# Designing a nanobody against an archaeal RelE/StbE toxin

The target is an archaeal mRNA interferase toxin of the RelE/StbE family, from a type II toxin-antitoxin system.

Target sequence: MMNWEISVTEEFSKQFKKHRKDGEFVKALDRKIERLKENPHSVGDRLSGNLHGYKSTRITGKLRLIFKIVLDKNEVQLTAIDHRKFDYDRFNFT

Starting nanobody, numbered sequentially along its chain: EVQLVESGGGLVQAGGSLRLSCVASGIINVFILAAWYRQPPGNERDWVATIGPDGAGVADSVKGRFTVSRDNAKNTLYLQMNSLEPEDTATYYCWDLRRSIWGQGTLVTVSS

Co-folded model of the target and the binder:
Amino acid sequence: MMNWEISVTEEFSKQFKKHRKDGEFVKALDRKIERLKENPHSVGDRLSGNLHGYKSTRITGKLRLIFKIVLDKNEVQLTAIDHRKFDYDRFNFT
Amino acid sequence: EVQLVESGGGLVQAGGSLRLSCVASGIINVFILAAWYRQPPGNERDWVATIGPDGAGVADSVKGRFTVSRDNAKNTLYLQMNSLEPEDTATYYCWDLRRSIWGQGTLVTVSS
């Protein structure tokens, strides 16, 4: 059995700060990471456009986890947390 | 199987200090984003401190009194608690994002 390693970006860490007091958010994120470690390909949906190569999955409400599967490292990179279904606008405006 | 084990809790008089430890079992891995939460008796679990890639932070109620740190060579997360107050009485839990687990908790009781 091969579990996937987890890494985070500074952007993910900054966004996590906005939700760290929310116990339901942390619980939901924790459960999602467990699934990612087991099989990240079965989690969420592929993104397109300037986020090609990334996937997203819902955490709670409208909050989504943006992540990337890094095959040669057997690793899932947690890239961002975003409020909107259309993550394209967030990365294009900056 | 990976577990987080908190220790260092106990009974202390107000104004005292304690250092909590959270030791991760298994193969030594870095703590990349980890946190301390606490649950006062009869209340919800509250955020206390977080340490991650962009540094460390603590809740306003403990600022200046509590410090979070890590020693990844020992697979251990620490919470240094100074100037303890009765309101700090709670079960303290560590959480590790990378391992996707919570510890079982260590009780801290601060008497007046």

All structures and binding changes here are computed predictions, unconfirmed by measurement.

## Trial 1: Trp95Tyr

The binder's Trp95, in CDR3, lies against target Phe16, Val26 and Asp30 and hydrogen-bonds to Asp30. Can tyrosine do the same job?

Result: The variant ranks far lower, with no reliable pose, so Trp95 stays. Tyrosine's smaller ring probably cannot both cover this patch and place the hydrogen bond.

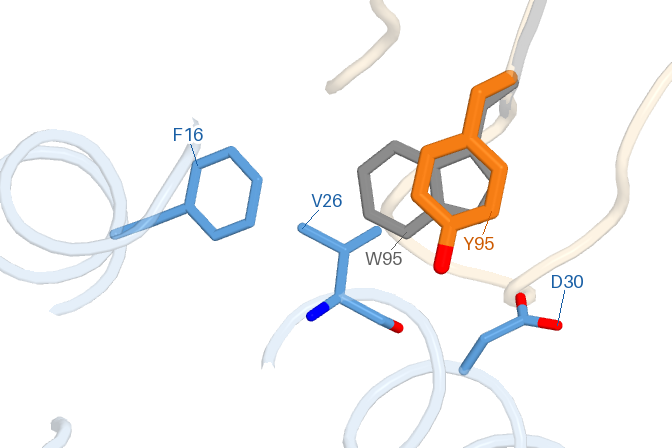
Trp95Tyr overlaid on the earlier pose, with the old side chain gray, the new one orange, and target Phe16, Val26 and Asp30 blue. The close-ups each come from a single predicted structure, whose polar contacts are dashed; the text goes by what most predictions agree on, which may be fewer bonds.

## Trial 2: Ala56Gly

Ala56, in CDR2, makes no consistent contact with the target. What does removing its methyl group do?

Result: Computed binding goes down, and alanine remains. Glycine makes no lasting contact either, so contacts do not explain the drop; the loop may become more flexible.

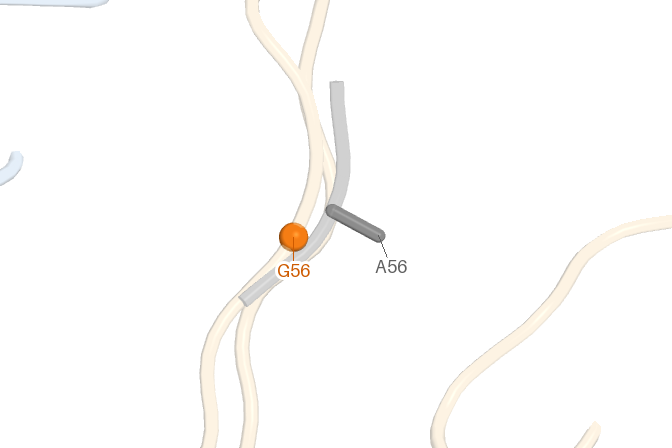
Ala56Gly, with no target residue close enough to draw.

## Trial 3: Ser100Gly

Ser100, in CDR3, hydrogen-bonds to the backbone and side chain of target Asp30 and rests against target Ile33. How does glycine compare?

Result: It is far inferior by the score and is set aside. The binder cannot be placed confidently, plausibly because serine's hydroxyl anchors the loop.

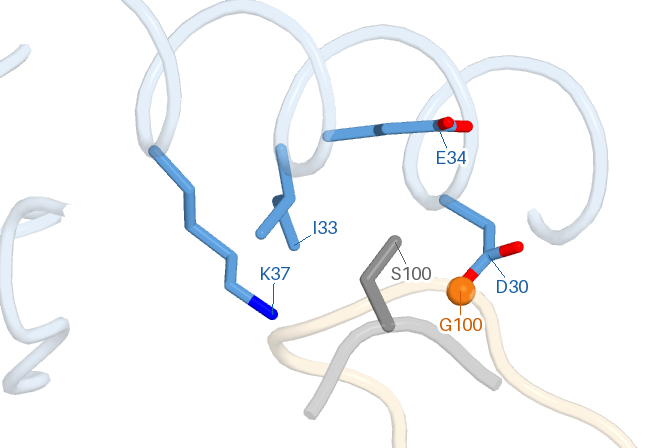
Ser100Gly overlaid on the earlier pose, with target Asp30, Ile33, Glu34 and Lys37.

## Trial 4: Leu97Met

Leu97, in CDR3, nestles against target Phe12 and Ile33. Does methionine, also hydrophobic, suit this spot?

Result: The calculation strongly disfavors it and yields no dependable pose. Leucine stays; its branched shape may fit better than a longer, flexible chain.

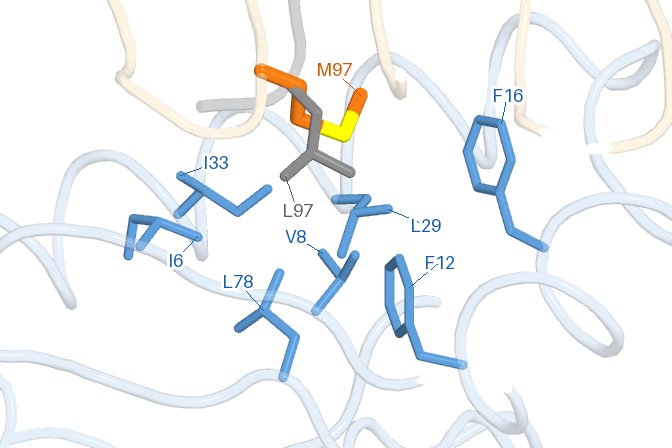
Leu97Met among target residues including Phe12, Phe16 and Ile33.

## Trial 5: Leu33Val

The binder's Leu33, in CDR1, meets the rings of target Phe12 and Phe16. What happens with the smaller valine?

Result: Computed binding falls sharply, the pose is uncertain, and the mutation is dropped. Valine is probably too short to reach those rings.

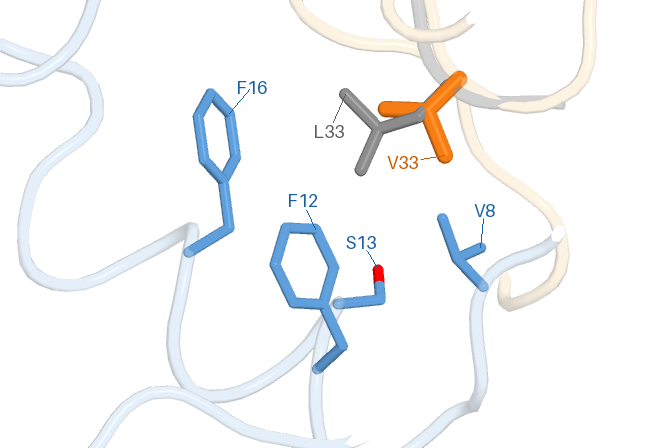
Leu33Val overlaid on the earlier pose, with target Val8, Phe12, Ser13 and Phe16.

## Trial 6: Asp54Ser

Asp54, in CDR2, forms a hydrogen bond with target Ser13 and a salt bridge with target Lys17. Will a neutral polar residue serve?

Result: Serine ranks far lower, without a trustworthy pose, so aspartate is kept. Losing the negative charge near target Lys17 is one possible cause.

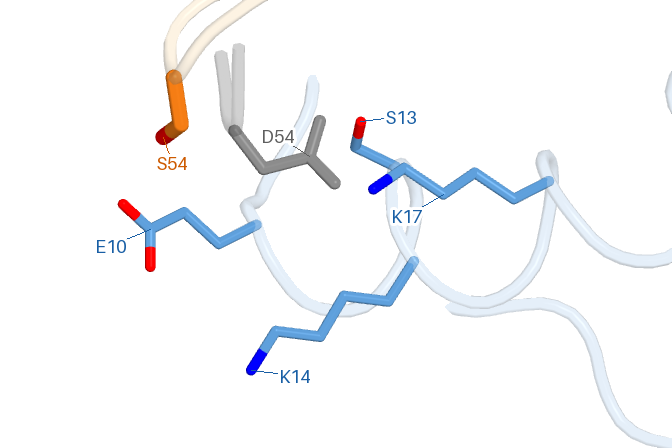
Asp54Ser overlaid on the earlier pose, with target Glu10, Ser13, Lys14 and Lys17.

## Trial 7: Ile101Arg

Ile101, in CDR3, only grazes target Asp30. How does a positive charge fare near that acid?

Result: Arginine is predicted to destabilize the complex greatly and is discarded. No clear pose emerges, and isoleucine's faint contact does not explain so large a loss.

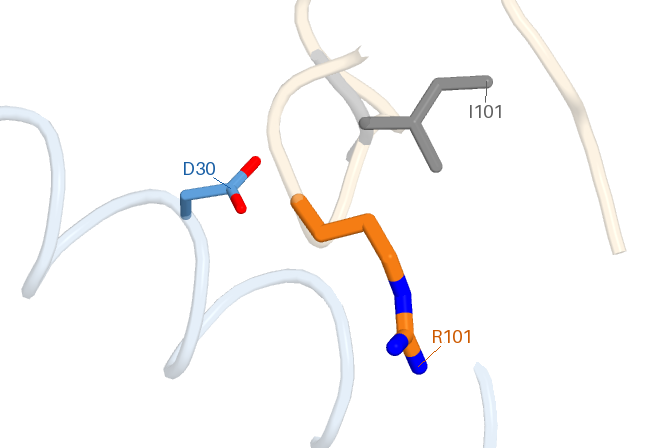
Ile101Arg overlaid on the earlier pose, with target Asp30.

## Trial 8: Ser100Arg

The binder's Ser100 hydrogen-bonds to target Asp30 and touches target Ile33. Could arginine engage this site instead?

Result: It is heavily disfavored by the calculation, with the pose unresolved, and serine stays. Given the glycine result, this position seems to need a residue that is both small and able to hydrogen-bond.

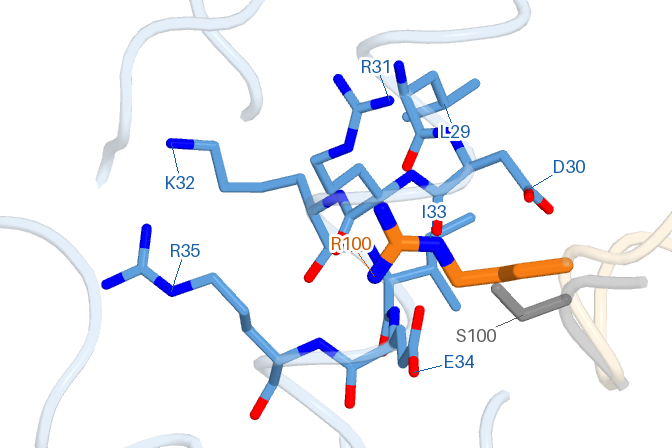
Ser100Arg overlaid on the earlier pose, with target Leu29 through Arg35.

## Trial 9: Pro53Thr

Pro53, in CDR2, sits against target Val8 and Ser13. What follows when threonine replaces its ring?

Result: The variant is far inferior by the score and cannot be positioned reliably. Proline is retained; it may hold the loop in shape while offering a nonpolar surface.

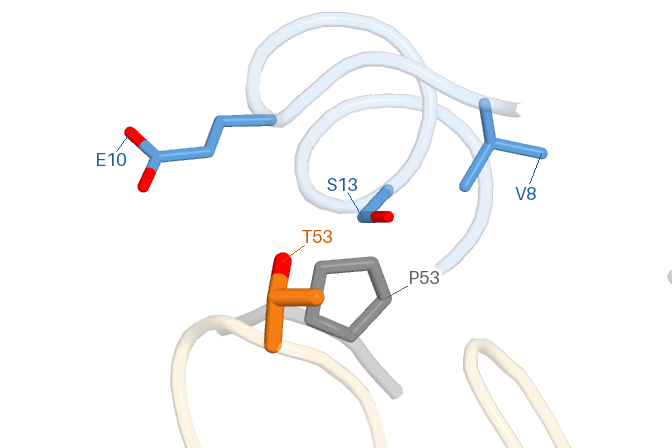
Pro53Thr with target Val8, Glu10 and Ser13.

## Trial 10: Ile101Lys

The binder's Ile101 just brushes target Asp30. Does lysine behave differently from arginine here?

Result: Computed binding again drops steeply, with no convincing pose, and isoleucine remains. Contacts offer no explanation, though another positive charge near the binder's Arg98 and Arg99 might disturb CDR3.

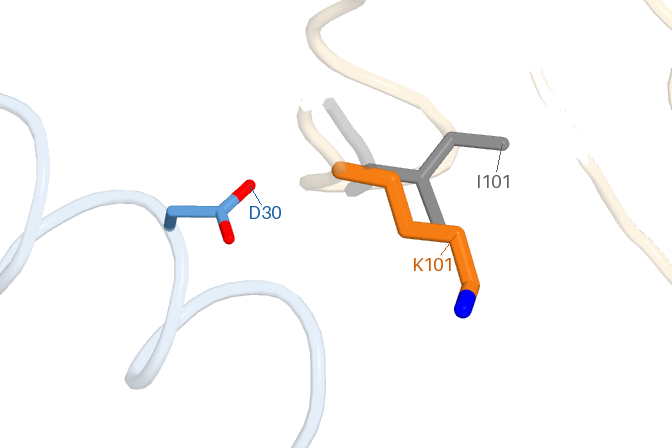
Ile101Lys overlaid on the earlier pose, with target Asp30.

## Trial 11: Arg98Leu

Arg98, in CDR3, leans on Ile6 in a target strand. Is leucine a match for that hydrophobic neighbor?

Result: Leucine ranks far lower and leaves the pose in doubt, so arginine stays. Its length and charge may both matter, since target Glu5 lies nearby.

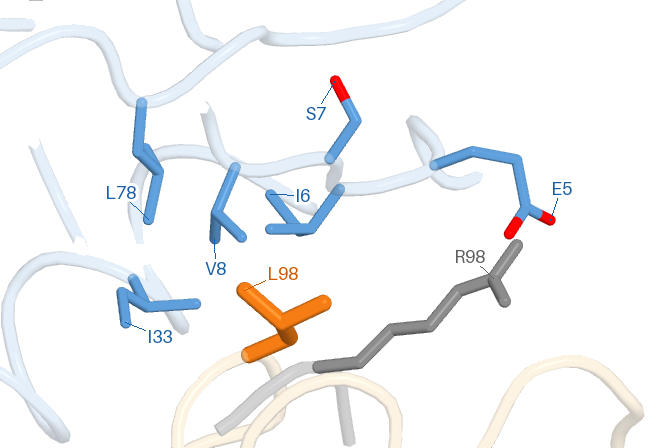
Arg98Leu overlaid on the earlier pose, with target residues including Glu5, Ile6 and Val8.

## Trial 12: Pro53Ser

The binder's Pro53 contacts target Val8 and Ser13. How does serine, smaller than threonine, perform?

Result: It is inferior to the working design by the score and is not kept. Ser53 only skims target Glu10 and Ser13, and binder Asp54 loses its hydrogen bond to Ser13. Both replacements suggest that proline organizes this loop.

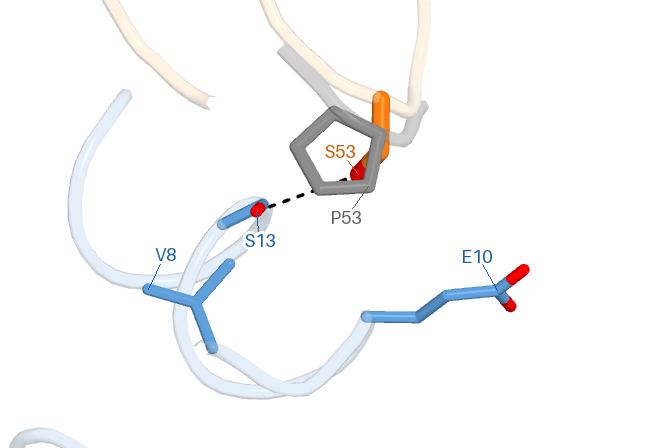
Pro53Ser with target Val8, Glu10 and Ser13.

## Trial 13: Gly52Ala

Gly52, in CDR2, has no persistent target contact. What does adding a methyl group do?

Result: Computed binding goes up, and Gly52Ala enters the working design. Alanine lightly touches target Ser13, which hardly explains the gain; it may also steady the backbone.

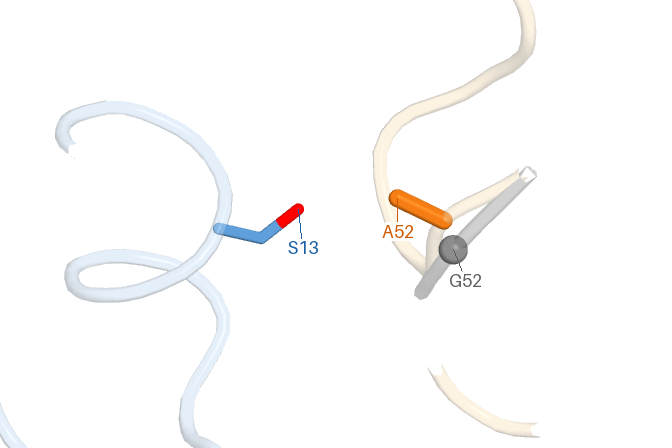
Gly52Ala with target Ser13.

## Trial 14: Ser100Gly

The binder's Ser100 still hydrogen-bonds to target Asp30 and adjoins target Ile33. Does having Ala52 change the response to glycine?

Result: The calculation again strongly disfavors it, and no reliable pose appears. Serine is kept, its hydroxyl apparently still needed despite the change in CDR2.

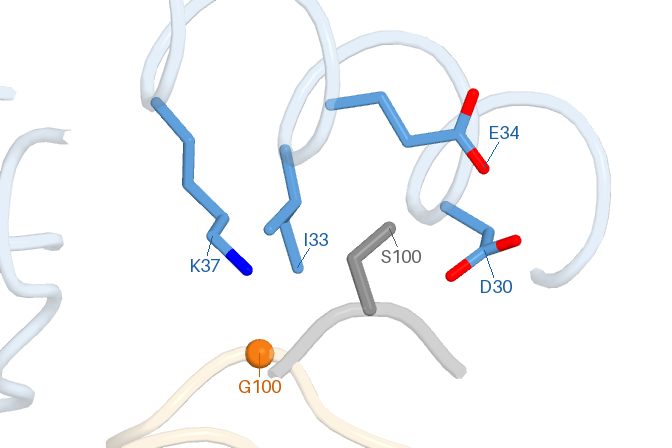
Ser100Gly with target Asp30, Ile33, Glu34 and Lys37.

## Trial 15: Leu33Phe

The binder's Leu33 rests on target Phe12 and Phe16. How does a larger, aromatic side chain fare?

Result: Phenylalanine is predicted to stabilize the complex and joins the working design. It keeps both contacts and reaches target Ser13, probably filling the space more fully. Elsewhere, binder Trp102 gains a hydrogen bond to target Asp30, while binder Arg98 loses a salt bridge with target Glu5.

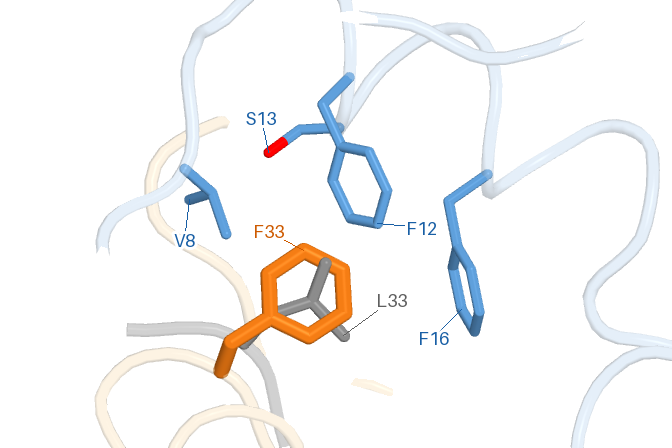
Leu33Phe with target Val8, Phe12, Ser13 and Phe16.

## Trial 16: Ala56Gly

The binder's Ala56 still has no regular partner on the target. With Ala52 and Phe33 in place, what does glycine do?

Result: The variant ranks far lower, so alanine stays. The binder shifts, and its Gly56 grazes target Tyr54. Binder Phe33 loses contact with target Phe12, and binder Asp54 loses its salt bridge with target Lys17. Both trials here suggest that alanine supports the loop's shape.

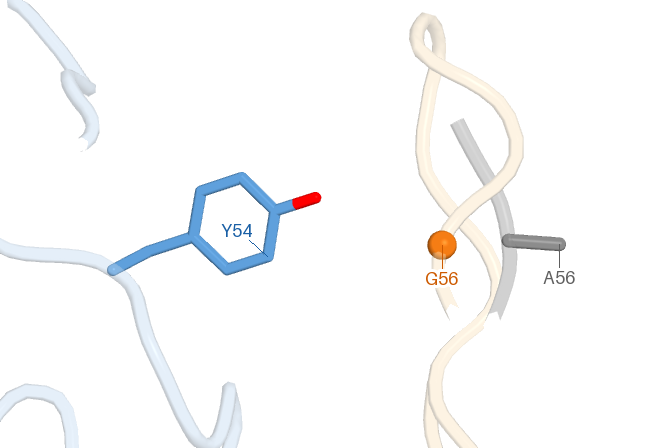
Ala56Gly with target Tyr54, the old binder overlaid on the new pose.

## Trial 17: Thr50Asp

Thr50, in CDR2, makes only glancing contact with target Arg20. What does a negative charge do here?

Result: Aspartate is superior by the score and is carried into the working design. It forms a salt bridge with Arg20, in a target loop, which likely accounts for the gain.

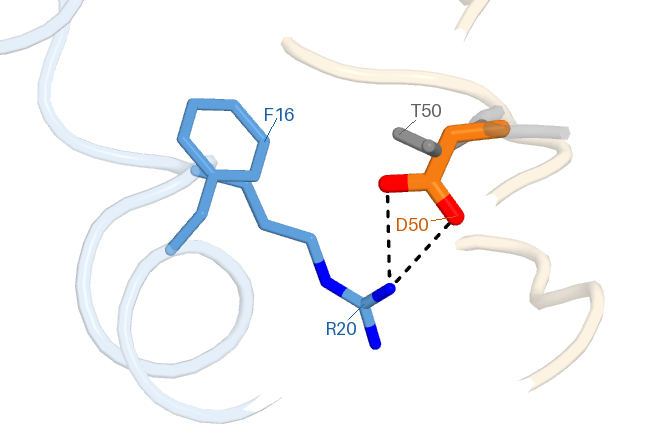
Thr50Asp with target Phe16 and Arg20.

## Trial 18: Phe33Leu

The binder's Phe33 now spans target Val8, Phe12, Ser13 and Phe16. With Asp50 present, how does a return to leucine compare?

Result: Computed binding goes down, and phenylalanine remains. Leucine reaches only target Phe12 and Phe16. Binder Tyr37 also loses contact with target Val26, and binder Trp102 its hydrogen bond to target Asp30. Across valine, leucine and phenylalanine, fuller coverage appears to help.

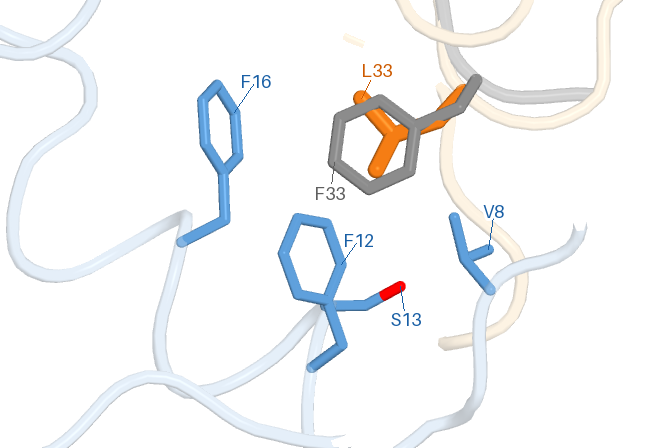
Phe33Leu with target Val8, Phe12, Ser13 and Phe16.

## The final design and what the target wants

The best design carries Leu33Phe, Thr50Asp and Gly52Ala. It ranks far higher than the start, and its interface is predicted with confidence.

Final sequence: EVQLVESGGGLVQAGGSLRLSCVASGIINVFIFAAWYRQPPGNERDWVADIAPDGAGVADSVKGRFTVSRDNAKNTLYLQMNSLEPEDTATYYCWDLRRSIWGQGTLVTVSS

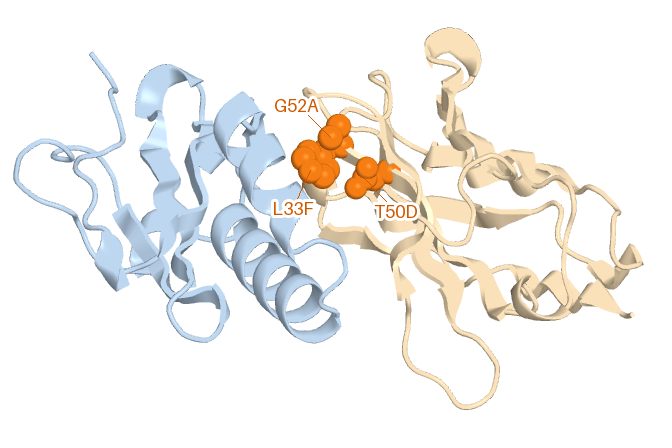
The whole final complex, with the target pale blue, the binder pale orange, and side chains that differ from the start as orange spheres.

The predictions favor broad hydrophobic coverage of the target's helices around Phe12, Phe16, Val26 and Ile33. The binder supplies this through large aromatics, Phe33 and Trp95, and the branched Leu97, with framework Tyr37 and Trp102 alongside.

Around that core, they favor well-matched polar partners. Target Asp30 takes hydrogen bonds from the binder's small Ser100 and from its Trp95 and Trp102. Target Arg20 pairs with an acid at binder position 50 and lies against binder Trp47, while binder Arg98 hydrogen-bonds to the backbone of target Ile6. In CDR2, Ala52, Pro53 and Ala56 are preferred, perhaps for loop shape. Binder Asp54 is favored over serine, although in the final model it only rests against target Ser13.

The calculations argue against shrinking binder positions 33 or 95, methionine at 97, leucine at 98, serine or threonine at 53, glycine at 56 or 100, and positive charge at 100 or 101, even with target Asp30 nearby.